Designing a small helical binder against CGI121

A mostly helical protein surface that mixes hydrocarbon with charge poses an awkward chemical problem. A binder gains by covering nonpolar side chains, but in doing so it strips water from the polar groups beside them, and those groups then need new partners. The target here, the EKC/KEOPS complex subunit CGI121 from Apocrita, offers such a surface, and the binder is a 71-residue miniprotein.

Target sequence: MLENTSDESFTLQLDEVTEKYLTIYLYKDVQNIEEIHKKLISKELPCCIVKANLVLDPFQLVIAANKAALNEKYKQMVTRSLFTEVIYCLSTSKNISQSLTTFGISDDTTNILVILIHNAEGKEIQEKLVLDSISGERIPISKLSQFTDVNLIKSTYKIDKDESKVSSLLDSIVSRISDKVSK

Starting binder: MIEKEKERLKKLLKKLDEFSPVFKNWLEYQIDELLENIDEDGDEESLKRVLSELLFVVRYFRDRRRKRRRR

Modelled complex:
Amino acid sequence: MLENTSDESFTLQLDEVTEKYLTIYLYKDVQNIEEIHKKLISKELPCCIVKANLVLDPFQLVIAANKAALNEKYKQMVTRSLFTEVIYCLSTSKNISQSLTTFGISDDTTNILVILIHNAEGKEIQEKLVLDSISGERIPISKLSQFTDVNLIKSTYKIDKDESKVSSLLDSIVSRISDKVSK
Amino acid sequence: MIEKEKERLKKLLKKLDEFSPVFKNWLEYQIDELLENIDEDGDEESLKRVLSELLFVVRYFRDRRRKRRRR
């Protein structure tokens, strides 16, 4: 089950074969984005961080993270790290750098989603390291829609008006992520 | 064990009408591709990965439809 009855927890089990869990945090008004970006590049932060305005629903991240975790399990990752693989799977681009530029943070990013992938028992150290590095306001994931840029999402995933009439936006996004061929 | 996976896919084909027309067409295409490649591809791990991903996505769409019926 991808959602529980409480907004306090956003820890979801990925495919059982991966033995992984996904935990997602939403932050607004981040004051130290440049410092965070440097730590991601130097691999000091064991997490994936994406722009909040490109995420319509947490399931967008769940599907991408599950695909990335399956790629890791079966040794078929395109990228060199699980967290970069999540961003690659979110993107329709087969160019890793373009995927990072589109979905990853930039120096003007202020609202972010922080993504941990961890074992059932093993997020405490990872969580502390990552969250202590962020200067911003953590808010409930249920508030994500306040930051979503629907027009940007449609242009990024190439979803036109005709498709929008016969399919929900989330269904279109999930189909794009699922349909991407890893080569 | 490949035959068990083929049977799972064939059962899913019989349930396509449970899904929206857009997802139904996408899902049918993915299942047909998997069924064709199972007999030609000896790489069981790649097939398991793709099947696992497909079934995870299918579960998401089923869960989403059930929530809409309650609300």

Every structure here is a prediction, and every statement about binding is inferred from those predictions, with nothing measured.

At the start, the binder's third helix lies across the target, from Y74 and Q76 at one end, past I63 and K67, to L170, D171 and V174 at the other. Its second helix runs alongside target residues between V166 and D179. Each design below is compared with the parent sequence, meaning the best one found up to that point.

Design 1. The swap E53F is predicted to be harmful. In the parent sequence, E53 of the binder's third helix lies against target K67 and forms a salt bridge with it. Phenylalanine can cover the hydrocarbon stem of a lysine but cannot balance its charge, which may be the cost. The variant has no reliable predicted placement, so its new contacts are unknown, and the swap is dropped.

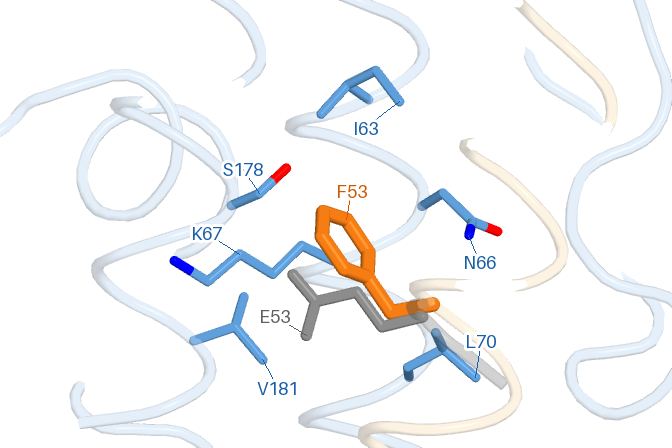
The E53F swap near target I63, K67 and L70, with the old side chain gray, the new one orange and target residues blue. Here and below, any dashes link polar atoms that lie close in one sampled model; the discussion ignores those that don't recur across predictions.

Design 2. With F61R, the binder is predicted to bind far worse. Binder F61, further along the third helix, rests on target D171 and V174. An arginine might seem a natural partner for the aspartate, yet the complex can no longer be modelled with confidence. The likely lesson is that this spot needs a broad nonpolar face more than a complementary charge. F61 stays.

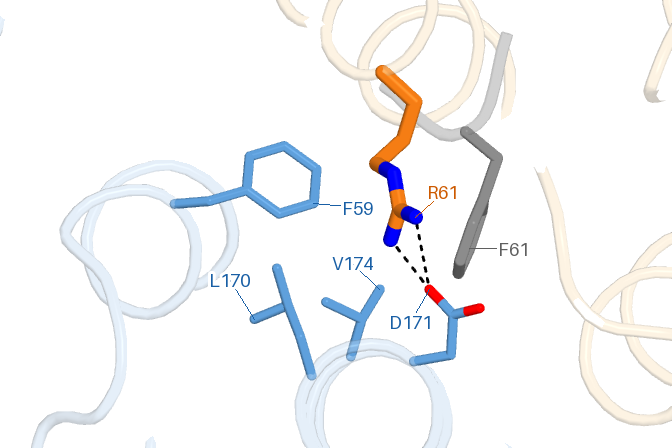
F61R, shown with target F59, L170, D171 and V174.

Design 3. S52I and E53T together underperform in silico by a wide margin. Binder S52 originally touches target L70, while its neighbour E53 pairs with target K67. Both replacements branch at the beta carbon, which tends to strain a helix, and threonine also removes the negative charge. With no trustworthy pose and two simultaneous changes, the blame cannot be divided. Neither is kept.

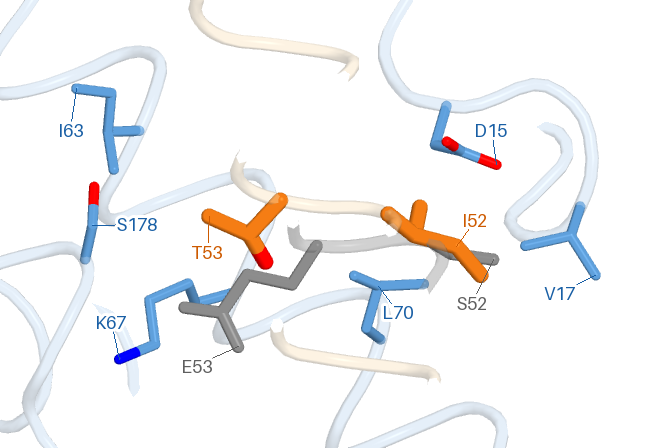
S52I and E53T, with target residues including I63, K67 and L70.

Design 4. F56V is predicted to be very harmful. The ring of binder F56 sits in the middle of the interface, among target L14, D15, V62, I63 and N66, where a loop meets a helix. Valine is also nonpolar, but it is much shorter and probably leaves this hollow unfilled. The prediction settles on no dependable arrangement, and the parent sequence stands.

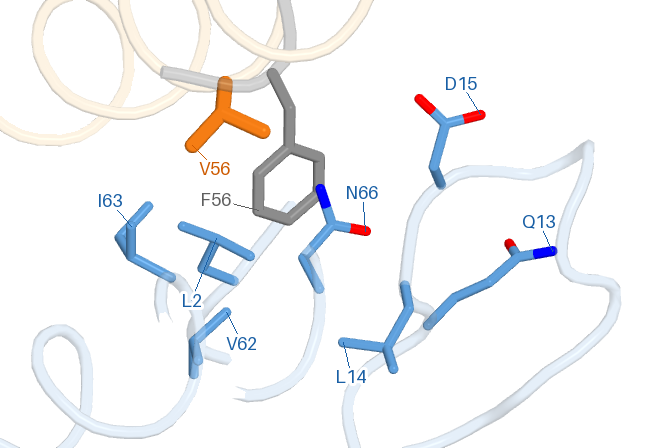
The F56V variant laid onto the earlier design's pose, near target L14, D15, V62, I63 and N66.

Design 5. The Y29R variant outperforms the parent sequence in silico. Position 29, in the binder's second helix, makes no consistent contact with the target as either tyrosine or arginine, and the hydrogen bond from binder Q30 to target D179 disappears. The contacts therefore do not explain the gain. A longer-range attraction to acidic target residues is possible, but only a guess. Y29R is carried forward.

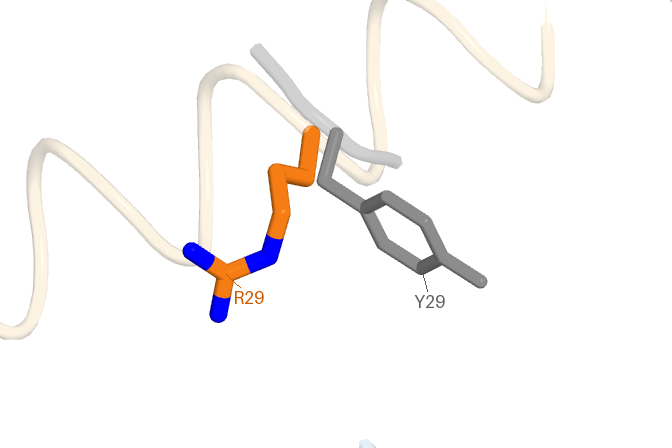
Y29R, with no target residue close enough to be drawn.

Design 6. For W26S, the prediction is much better binding. The tryptophan, also in the second helix, lies against target S175, S178 and D179, a polar patch for so large a ring. Serine instead forms a hydrogen bond to D179. Elsewhere, binder Q30 gains a hydrogen bond to target S178, binder V57 reaches the same serine, and binder R64 regains a salt bridge with target D171. Binder F23 loses contact with target D171, and binder F61 with target L170. Removing the bulky ring plausibly lets both helices settle into a better fit. W26S joins the parent sequence.

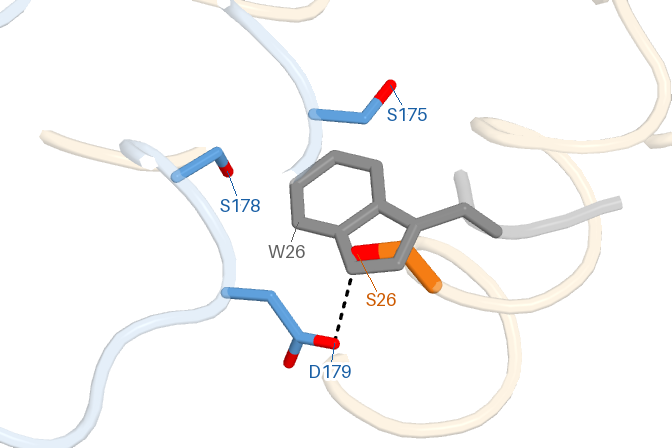
W26S beside target S175, S178 and D179.

Design 7. F56Y is predicted to be harmless, with no clear benefit. Tyrosine keeps the phenylalanine's contacts with target L14, D15, V62, I63 and N66, touches target M1, and forms a hydrogen bond to the backbone of target Q13. Binder K67 also forms a salt bridge with target E3. Set beside the valine result, this suggests that the aromatic ring is what counts, while the new bond may only repay the cost of taking a hydroxyl out of water. The parent sequence keeps F56.

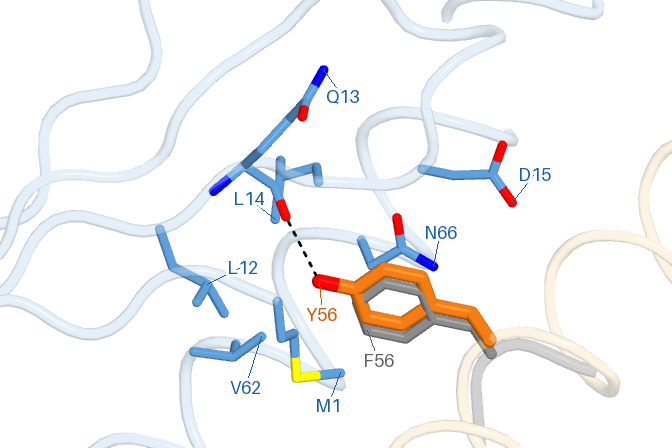
F56Y among target residues including M1, Q13, L14, D15, V62 and N66.

Design 8. The binder carrying S46G is predicted to bind worse. Near the start of the third helix, S46 forms a hydrogen bond to Q76 in a target loop, whereas glycine has no lasting contact with the target. The missing bond is the obvious suspect, although glycine may also loosen the helix. The serine is retained.

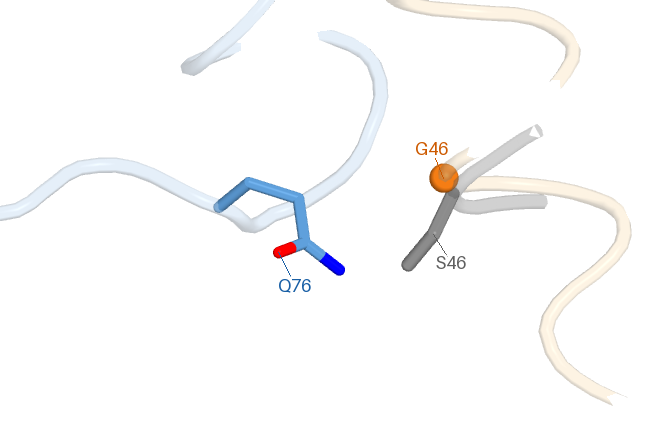
S46G next to target Q76.

Design 9. E53F returns alongside Y60M, and the pair underperforms in silico. In this parent sequence, binder E53 touches target K67 without a steady salt bridge, and F53 spreads across target I63, K67, L70 and S178. Binder Y60 covers target F59, L170 and V174 and forms a hydrogen bond to D171, but methionine keeps only F59. The binder's R64 loses its salt bridge with target D171, and its V57 leaves target S178. New contacts from binder S20 to target S167 and from binder F23 to target V174 apparently do not compensate. Since E53F was already unfavourable alone, the loss cannot be pinned on Y60M. Both are discarded.

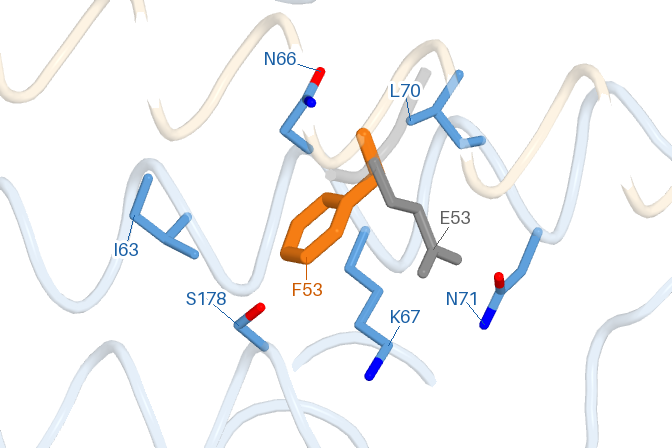
The E53F swap with target residues including I63, K67, L70 and S178.

Design 10. Combining F61L with R64K is predicted to be harmful. Where binder F61 lies on target D171 and V174, leucine only grazes target F59 and D171. Binder R64 forms a hydrogen bond to target S168 and a salt bridge with D171, while lysine gives up both and pairs with target D57. Binder F23 picks up target V174 and binder Q30 touches target D179, but binder V57 loses target S178. Each swap preserves chemical class while changing shape, so either could be responsible. The parent sequence is unchanged.

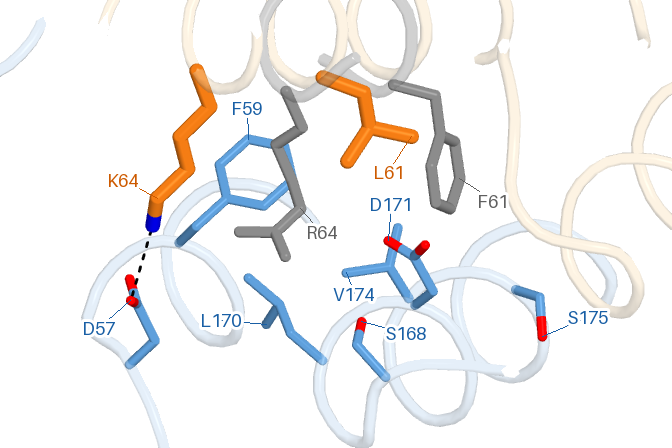
F61L and R64K, with target residues including D57, F59, S168, D171 and V174.

Design 11. E45M with E53R is predicted to bind far worse. In the parent sequence, binder E45 lies against target Y74 and binder E53 against target K67. The variant cannot be placed convincingly on the target. Arginine would bring a positive charge next to that lysine, and repulsion would fit the poor showing of the other designs that lose E53, though methionine's share is not isolated. Neither swap goes forward.

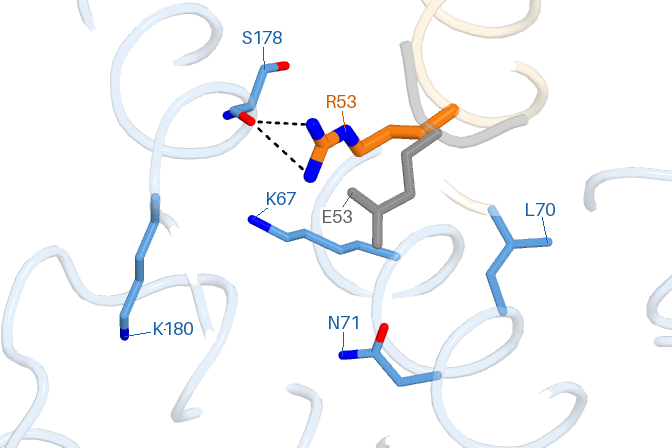
E53R near target K67, L70, N71, S178 and K180.

Design 12. The swaps F23V and E45I are together predicted to be helpful. In the binder's second helix, F23 touches target S175, whereas the smaller valine touches target D171. In the third helix, isoleucine keeps the glutamate's contact with target Y74, and its nonpolar surface may suit that ring better. Binder S26 adds a hydrogen bond to the backbone of target S175, binder Q30 comes against target D179, and binder Y60 reaches target I63. These changes suggest a closer fit, but neither swap can claim the credit alone. Both enter the parent sequence.

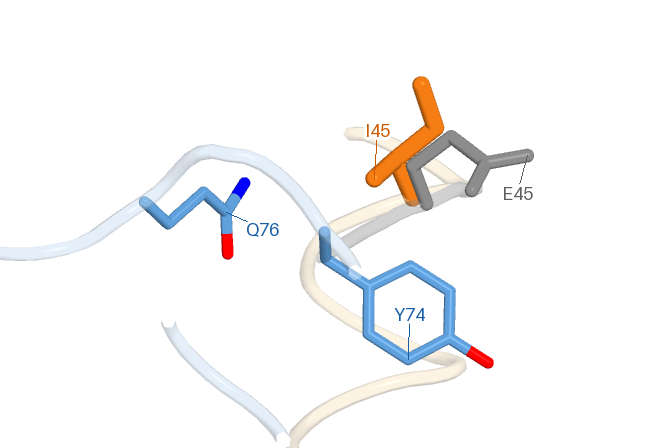
E45I beside target Y74 and Q76.

Design 13. E33L makes little difference in silico. Neither glutamate nor leucine at this second-helix position of the binder keeps in contact with the target. Added hydrocarbon presumably earns nothing without a surface to cover, and E33 remains.

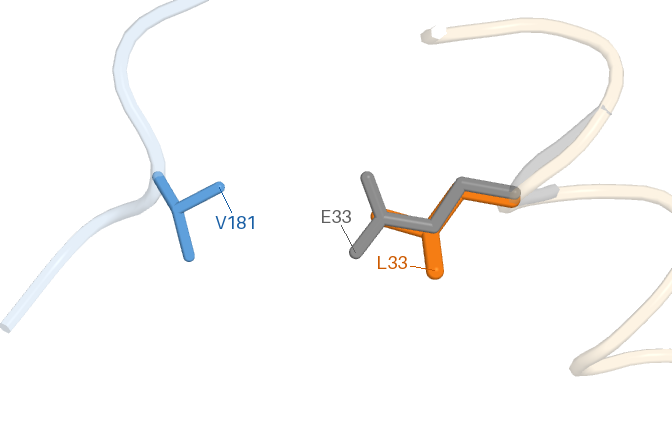
E33L, with target V181 nearby.

Design 14. With S26N and K48I, predicted binding gets worse. Binder S26 forms hydrogen bonds to target D179 and to the backbone of target S175. Asparagine keeps the backbone bond and leans on S175, but loses the bond to D179, and binder Q30 also parts from D179. At binder position 48, isoleucine touches target Y74 just as lysine does. The visible losses point toward position 26, though the pairing leaves that uncertain. Both swaps are set aside.

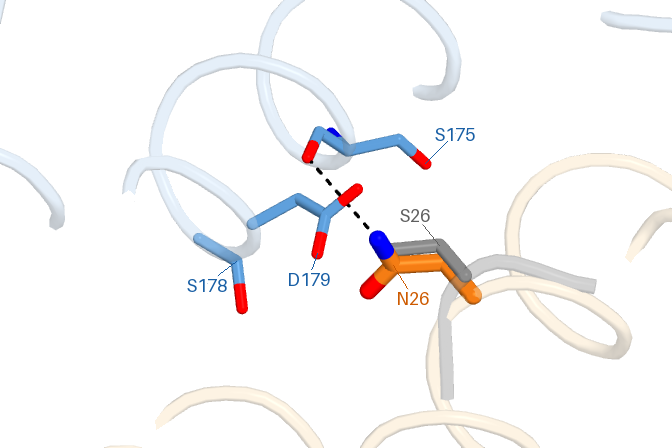
S26N with target S175, S178 and D179.

Design 15. R59K is predicted to be harmless but no improvement. R59, in the binder's third helix, has no regular partner on the target, and lysine merely brushes target M1. The swap preserves the charge at a peripheral position, which probably explains the indifference. It is not adopted.

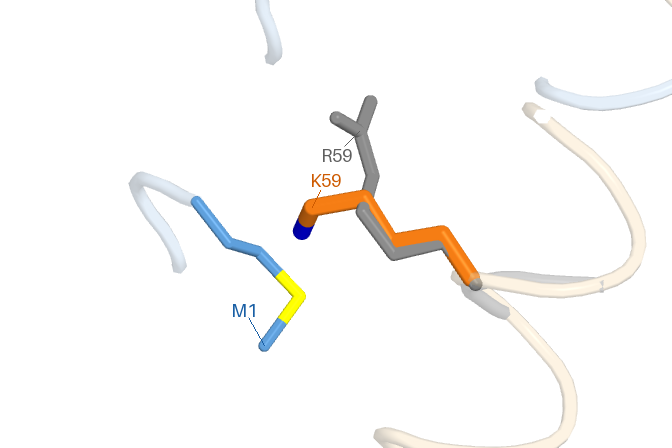
R59K near target M1.

The best binder overall is design 12, which carries F23V, W26S, Y29R and E45I. It is predicted to bind far better than the starting sequence, and its interface is modelled with confidence. In this model, binder R29, which had no steady partner when introduced, forms a salt bridge with target D179 and a hydrogen bond to its backbone.

Final binder: MIEKEKERLKKLLKKLDEFSPVVKNSLERQIDELLENIDEDGDEISLKRVLSELLFVVRYFRDRRRKRRRR

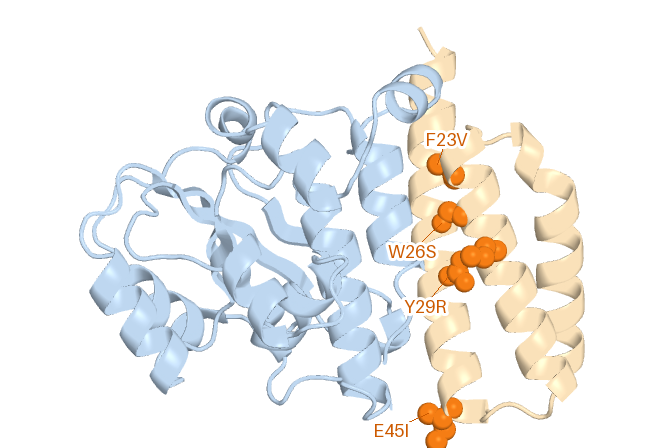
The whole final complex, with the target pale blue, the binder pale orange and the side chains that differ from the start as orange spheres.

For this target, the predictions favor an aromatic core on the binder's third helix. Position 56 needs a ring, phenylalanine or tyrosine, for the hollow around target L14, V62 and I63. F61 is best kept against target V174, and Y60 over target F59 and L170, although Y60 is never changed alone.

Around that core, the predictions favor well-matched polar groups on the binder: E53 beside target K67, S46 for target Q76 and, on less direct evidence, R64 for target S168 and D171. Binder R49 contacts target L70, N71, Y74 and Q76 but is untested. On the second helix, the preference is for a small hydrogen-bonding residue at 26, facing target S175 and D179, with arginine at 29. Valine at 23 and isoleucine at 45 are supported only as a pair, and the swaps tried at 33 and 59 change little.

The changes to avoid are a bulky ring at binder position 26, a short side chain at 56, arginine at 61, glycine at 46 and loss of the glutamate at 53.